The target is an HPt domain-containing protein from Planctomycetota.

Target sequence: MFELWGDNTMAPSQTANCPRAIDTDELLGRCLGNLQFAEWILSVFEQRGTIDLADLEQAIEERDLVRVAAISHRLKGACANISAYDLTQRIGQLREAACAEDLVEVAEQYHELTNNWADFLAARADLNWGTDVAEPPSVASD

Starting binder: PSNLEEVLKAMEEALREIEKGAKLARKAVEKERREKGLTPEEVLELAKEIADLIKGLIRFMMDQLEDVIREEEEEERRRRRRRRR

Predicted starting complex, target first:
């Protein structure tokens, strides 16, 4: 059995260096310092992620754990793509609970996911990228 | 049917977003090349990293669209079963 899904079967939150809601420095660096591109990435992710959270809630209400696992899988990839590591870990735990058919744990992990999502939205709202066209002009590391 | 038109419109909107992102990515890579005097090989490596970011978003959007289509096909099958009674 070749395994394409087996990232971390156990995802305890013991990673001391886990980034908060978004590792914004990492994301902006991957975007080559282009604020508009980074904002585009986040805008698409937020819009589409909001859809997935609603779909997850509905799938949980229907006890459709196969669908919960499927949505979690694609959402985890999207979260990792934008360096949102707290969300990535949480989604992984939700997917594991769904695969284990543990309805109680699925509900608990989804509730915590909504908390992580609120943290992501708050972190995004606090970004100060709109005042600059590029990286800050004071590059003191010279 | 209007459901098919809604799916096609969602696909067109996703493609317009991808085009917007690609234009922003091109500007970011071109600016970096000018400012750092990158070699063609270095430009290619940056372009690959940027493409991976966009690819991840494309996959995310397309997986969502496929899910919508699958749900509509399931709902249509349920309606046909009810109508045969």
């Amino acid at each position: 059995m070749f395994e394409l899904w087996g990232d971390n079967t156990m995802a305890p939150s013991q990673t001391a260096n886990c980034p908060r809601a978004i590792d914004t420095d990492e994301l902006l660096g991957r975007c080559l310092g282009n604020l508009q591109f980074a904002e585009w990435i986040l805008s698409v992710f937020e819009q589409r992620g909001t859809i997935d959270l609603a779909d997850l809630e509905q799938a949980i209400e229907e006890r459709d754990l196969v669908r919960v696992a499927a949505i979690s899988h694609r959402l985890k990839g999207a979260c990792a793509n934008i360096s949102a590591y707290d969300l990535t870990q949480r989604i992984g735990q939700l997917r594991e609970a769904a695969c284990a058919e543990d309805l109680v744990e699925v509900a608990e992990q989804y509730h915590e996911l909504t908390n992580n999502w609120a943290d992501f939205l708050a972190a995004r709202a606090d970004l100060n990228w709109g005042t600059d066209v590029a990286e800050p002009p004071s590059v003191a590391s010279d | 049917p209007s459901n098919l038109e809604e799916v096609l419109k969602a696909m067109e909107e996703a493609l317009r977003e991808i085009e917007k992102g690609a234009k922003l990515a091109r500007k970011a890579v071109e600016k970096e090349r000018r400012e750092k005097g990158l070699t063609p090989e270095e430009v290619l490596e940056l372009a690959k990293e940027i493409a991976d970011l966009i690819k991840g978003l494309i996959r995310f959007m397309m997986d969502q669209l496929e899910d919508v289509i699958r749900e509509e096909e399931e709902e249509e099958r349920r309606r046909r079963r009810r109508r045969r009674r």

All structures and outcomes here come from computation, and none has been measured.

## Mutant 1: positions 52 and 67

The binder's replacements are D to E at position 52, which grazes target N81, and D to E at position 67, which forms a salt bridge with target R74 near the acidic D55. The pair is predicted to be neutral, so the starting design stays. E67 also reaches target R67 but remains near D55, and E52 still only brushes N81.

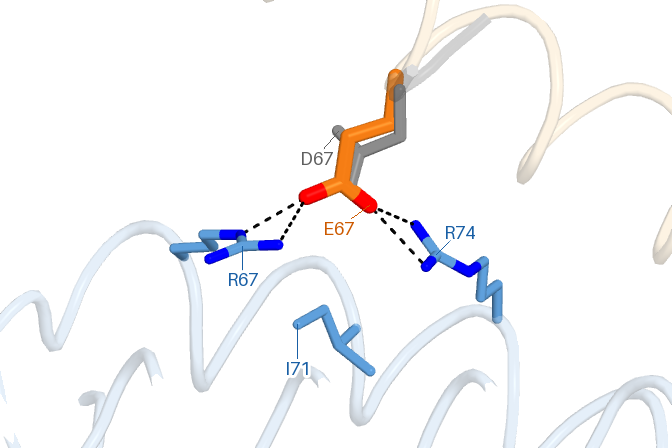
D to E at position 67 with target R67, I71 and R74; in close-ups the old side chain is gray, the new one orange and the target blue. Throughout, dashed lines are the polar contacts of just the one model drawn; the text goes by what most predictions agree on, which may be fewer bonds.

## Mutant 2: positions 50 and 71

Next come I to A at position 50, which rests against target L32 and F37, and E to R at position 71, which pairs with target R67. This mutant is a better predicted binder and becomes the best design so far. A50 keeps only F37, which binder L53 now also touches, while R71 lies against the equally positive R67. The smaller alanine may let the helix settle closer, but the contacts don't clearly explain the gain.

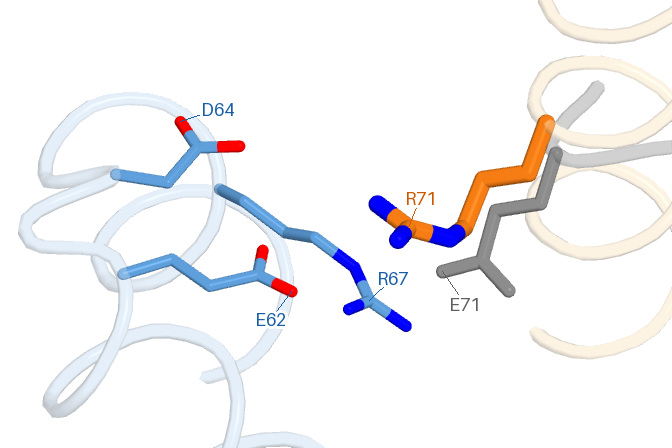
E to R at position 71, with target E62, D64 and R67.

## Mutant 3: positions 28 and 53

This mutant has A to S at position 28, beside target L32 and N34, and L to Y at position 53. The leucine sits among target R30, C31 and F37, with a backbone hydrogen bond to N81. The pair is predicted to diminish binding sharply and is dropped. S28 keeps the same neighbors, while Y53 extends to target W5, L27 and I41. The ring may be too bulky here, though the polar serine could also cost something.

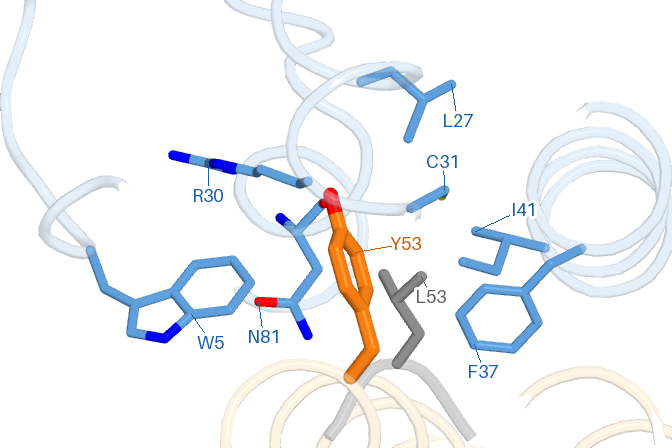
L to Y at position 53, with target W5, L27, R30, C31, F37, I41 and N81.

## Mutant 4: positions 29 and 61

Here we have V to T at position 29, touching target L32, and M to F at position 61, touching target R48. The result is inferior by the score, and neither is kept. T29 nearly loses L32, and F61 gains no new partner. A weaker hydrophobic contact or a less adaptable side chain could be responsible.

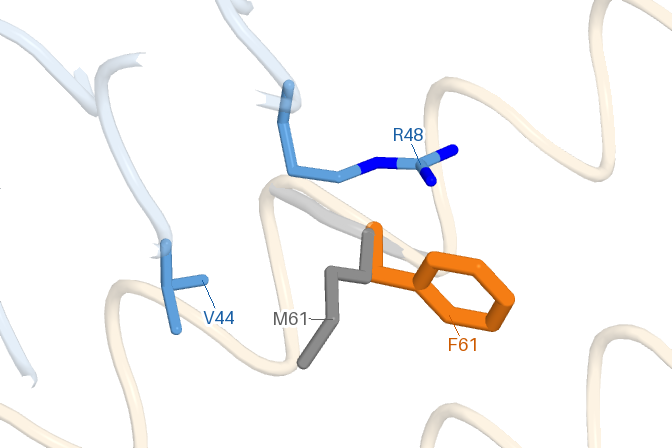
M to F at position 61, with target V44 and R48.

## Mutant 5: positions 35, 49 and 63

The replacements are E to R at position 35, E to Q at position 49 and D to E at position 63. Only the last starts with a lasting contact, to target R74. Together they are predicted to boost binding, and all enter the best design so far.

Q49 hydrogen-bonds to the backbone of target G29 and R30 and leans on L32. R35 makes no regular contact, E63 keeps R74, and binder L53 gains target I41. An amide can donate hydrogen bonds where a carboxylate cannot, making Q49 a plausible contributor, though it is not tested alone.

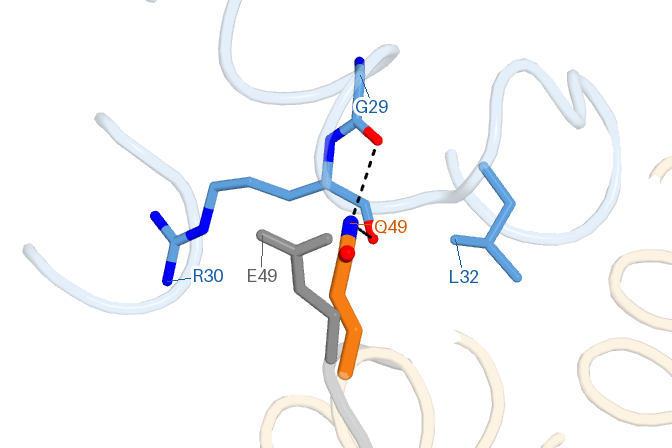
E to Q at position 49, with target G29, R30 and L32.

## Mutant 6: positions 28, 54 and 67

This one combines A to M at position 28, I to M at position 54 and D to E at position 67. The old residues meet target L32 and N34, F37 and W40, and R67 and R74, respectively. It is a poorer predicted binder and is set aside.

M28 adds target C31 and F37, M54 keeps its neighbors, and E67 keeps its salt bridges. However, binder Q49 loses its hydrogen bonds and V29 leaves target L32, even as binder E17 and M61 gain target V44. Extra bulk at 28 may shift the binder.

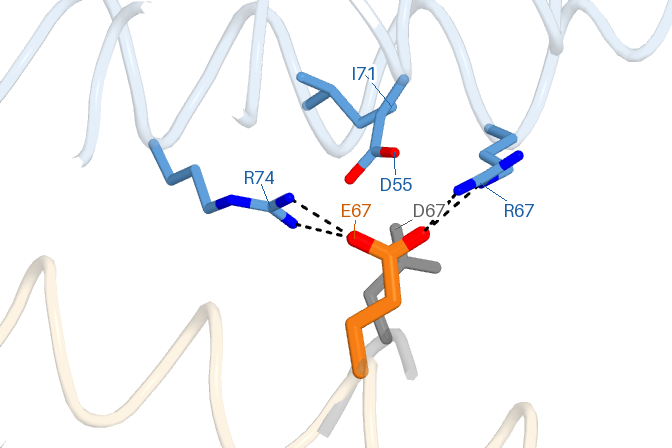
D to E at position 67, with target D55, R67, I71 and R74.

## Mutant 7: positions 46 and 64

Now take L to A at position 46, against target L32, and Q to E at position 64. The glutamine lies among target R48, D52 and R74, hydrogen-bonding to the R48 backbone and to D52. The pair is predicted to be strongly deleterious and is discarded. A46 still touches L32. E64 trades those hydrogen bonds for a salt bridge with R48 and puts negative charge beside D52, probably a poor exchange, although the shortened residue 46 may contribute.

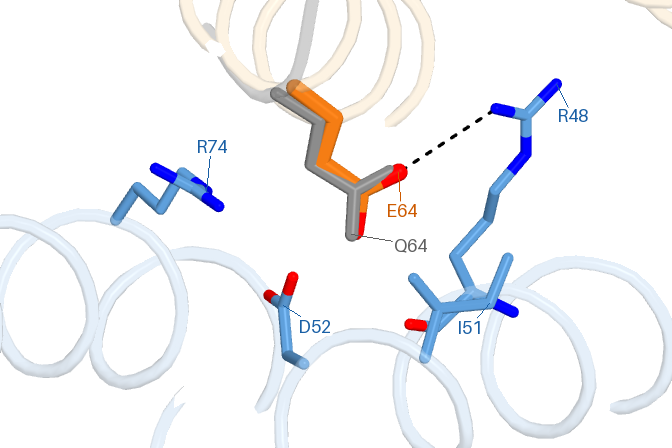
Q to E at position 64, with target R48, I51, D52 and R74.

## Mutant 8: positions 20 and 31

The replacements are K to I at position 20, lying on target W40, and K to Q at position 31, which has no regular partner. The score is essentially unchanged, and the best design so far stands. I20 still covers W40, suggesting that a hydrocarbon surface suffices there, and Q31 hydrogen-bonds to target N34. Binder E17 swaps a hydrogen bond to W40 for a salt bridge with target R48, so gains and losses may cancel.

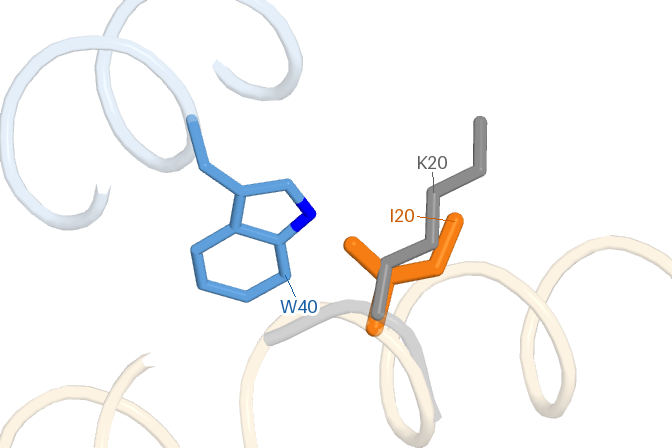
K to I at position 20, with target W40.

## Mutant 9: positions 14, 20 and 64

This mutant carries A to Y at position 14, K to L at position 20 and Q to K at position 64. The old residues respectively skim target R48, touch W40, and hydrogen-bond to R48 and D52. It is a much poorer predicted binder and is not kept.

Y14 finds no stable partner, and L20 stays on W40. K64 forms salt bridges with target D52 and D55, but leaves R48 and sits near the positive R74, a likely liability. Binder R71 also loses a salt bridge to target E62 that is present in the best design so far.

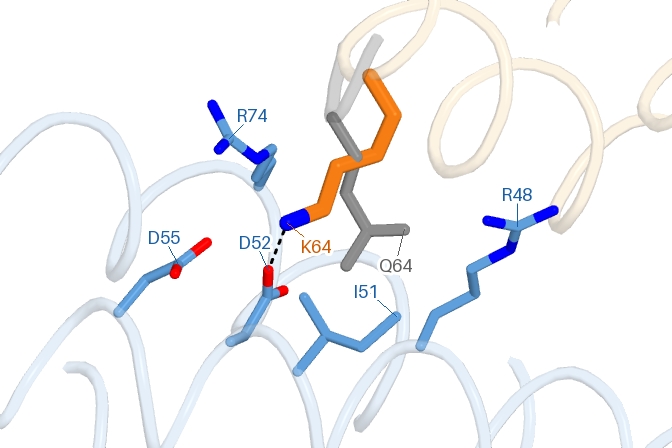
Q to K at position 64, with target R48, I51, D52, D55 and R74.

## Mutant 10: positions 64 and 73

Here Q to E at position 64, the hydrogen-bond partner of target R48 and D52, comes with E to I at position 73, which has no lasting target contact. The combination is predicted to diminish binding and is dropped. E64 again pairs with R48 while facing the negative D52. Since I73 also stays clear of the target, position 64 is the likelier cause.

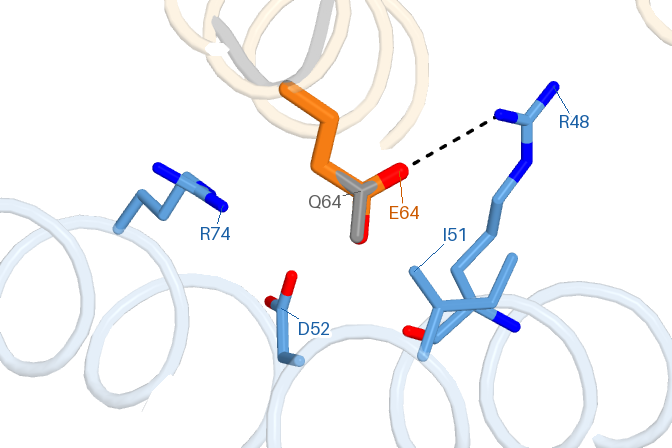
Q to E at position 64, with target R48, I51, D52 and R74.

## Mutant 11: positions 64 and 80

Q to E at position 64, amid target R48, D52 and R74, is now joined by R to A at position 80, outside the interface. By the score this is far inferior, and it is rejected. E64 pairs with R48 but no longer lies against R74, and the bridge from binder R71 to target E62 disappears. Repulsion from target D52 may unsettle this end of the interface.

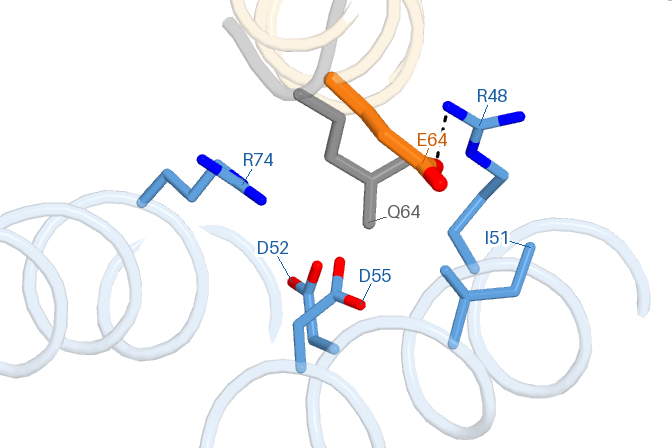
Q to E at position 64, with target R48, I51, D52, D55 and R74.

## Mutant 12: positions 32 and 49

The replacements are E to D at position 32, which grazes target L32, and Q to M at position 49, which bonds to the backbone of target G29 and R30. They are predicted to be highly deleterious and are not adopted. The model cannot place this binder reliably, so its contacts are unknown. Methionine cannot replace the amide's hydrogen bonds, but aspartate also favors helices less than glutamate does.

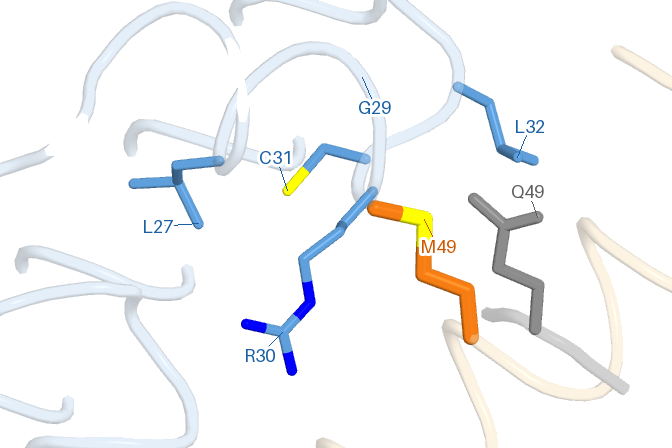
Q to M at position 49, laid onto the earlier design's pose, with target L27, G29, R30, C31 and L32.

## Mutant 13: positions 29, 53 and 67

This mutant has V to A at position 29, L to W at position 53 and D to E at position 67. The valine touches target L32, the leucine R30, C31, F37 and I41, and the aspartate R67 and R74. Predicted binding falls steeply, so the best design so far remains. Again no trustworthy binding arrangement emerges. Crowding at 53 would fit the tyrosine result, although neither aromatic residue is tested alone.

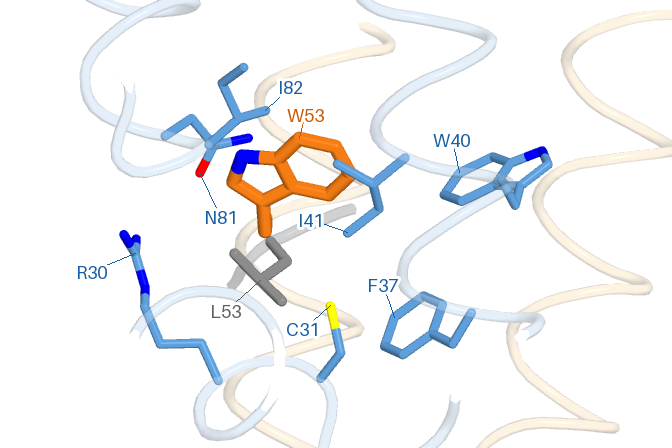
L to W at position 53, laid onto the earlier design's pose, with target R30, C31, F37, W40, I41, N81 and I82.

## Mutant 14: positions 49, 52 and 60

Next are Q to R at position 49, D to G at position 52 and F to W at position 60. The glutamine bonds to target G29 and R30, the aspartate brushes N81, and the phenylalanine nestles among target R48, D52, R74, L75 and A78. The set is predicted to be neutral and is not carried forward.

R49 loses the hydrogen bonds, and G52 makes no regular contact. W60 adds target F45 and G49 and hydrogen-bonds to target D52. Either its gains offset the loss at 49, or neither change matters much.

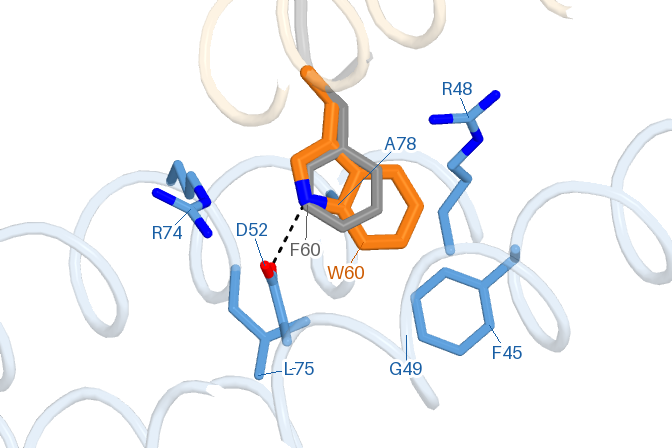
F to W at position 60, with target F45, R48, G49, D52, R74, L75 and A78.

## Mutant 15: positions 14, 24 and 64

The replacements are A to V at position 14, L to R at position 24 and Q to R at position 64. The alanine skims target R48, the leucine covers Q36, F37 and W40, and the glutamine bonds to R48 and D52. This is a far poorer predicted binder and is discarded.

V14 has no stable contact, and R24 brings charge onto the aromatic patch. Like lysine, R64 pairs with target D52 and D55 but abandons R48 and sits near R74. Either arginine could explain the drop.

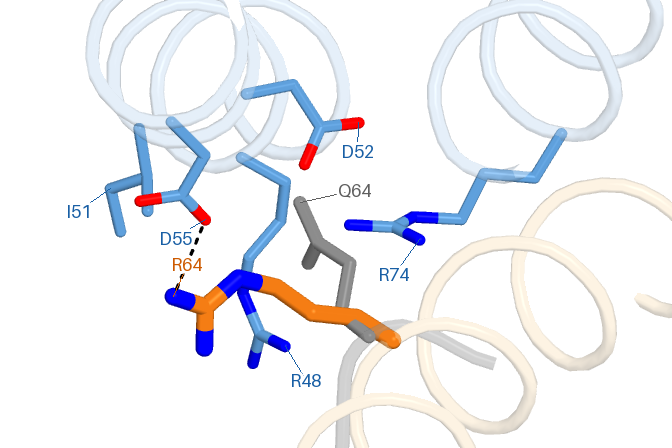
Q to R at position 64, with target R48, I51, D52, D55 and R74.

## Mutant 16: positions 31 and 64

This mutant pairs K to Q at position 31, which lacks a regular partner, with Q to E at position 64, which bonds to target R48 and D52. It is predicted to be strongly deleterious and is dropped. Q31 bonds to target N34, as in the neutral mutant 8. That points to E64, which pairs with R48 but lies near both D52 and D55, while binder D67 and R71 lose their bridges to target R67 and E62.

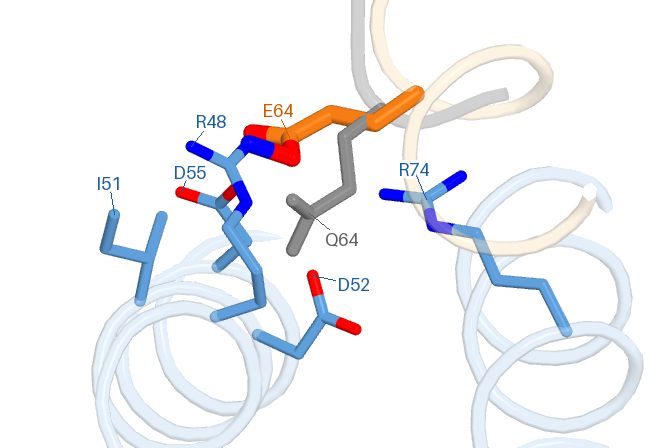
Q to E at position 64, with target R48, I51, D52, D55 and R74.

## What the target wants

The best design overall is mutant 5, a better predicted binder than the start, with a confidently modelled interface. It carries R35, Q49, A50, E63 and R71.

Final binder: PSNLEEVLKAMEEALREIEKGAKLARKAVEKERRRKGLTPEEVLELAKQAADLIKGLIRFMMEQLEDVIRREEEEERRRRRRRRR

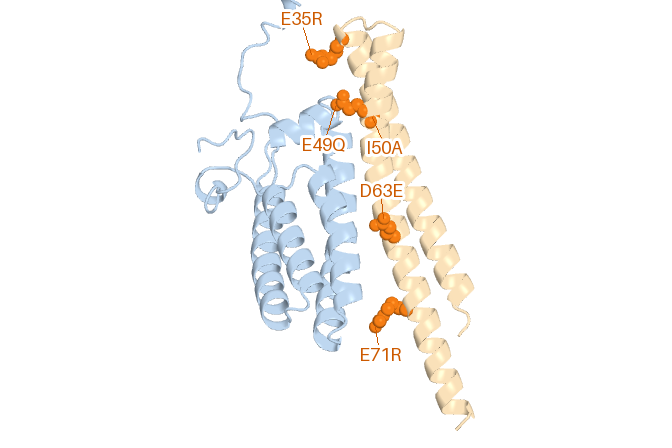
The final complex, with the target pale blue, the binder pale orange and side chains that differ from the start as orange spheres.

The predictions favor modestly sized hydrophobic residues over the target's L32, F37, W40 and I41, supplied by binder L24, A25, A28, V29, L46, A50, L53, I54 and L57. Binder E17 hydrogen-bonds to W40, and position 20 appears to accept lysine or isoleucine against it. Mutants with aromatics at 53, methionine at 28 or arginine at 24 all score worse, though always alongside other replacements. Position 60 suits an aromatic ring and seems to have room for tryptophan.

Among polar positions, the clearest predicted preference is glutamine at 64, whose neutral amide can hydrogen-bond amid the mixed charges of target R48, D52 and R74. Every mutant with a charge there does worse, despite new salt bridges. Glutamine at 49 suits the backbone of target G29 and R30, though the evidence is weaker. Farther along the helix, the favored design places acidic E63 and D67 by target R74, with D67 also pairing with R67, and R71 pairing with target E62 and D64. Overall, the predictions favor matching size and hydrogen bonding over adding bulk or charge for extra contacts.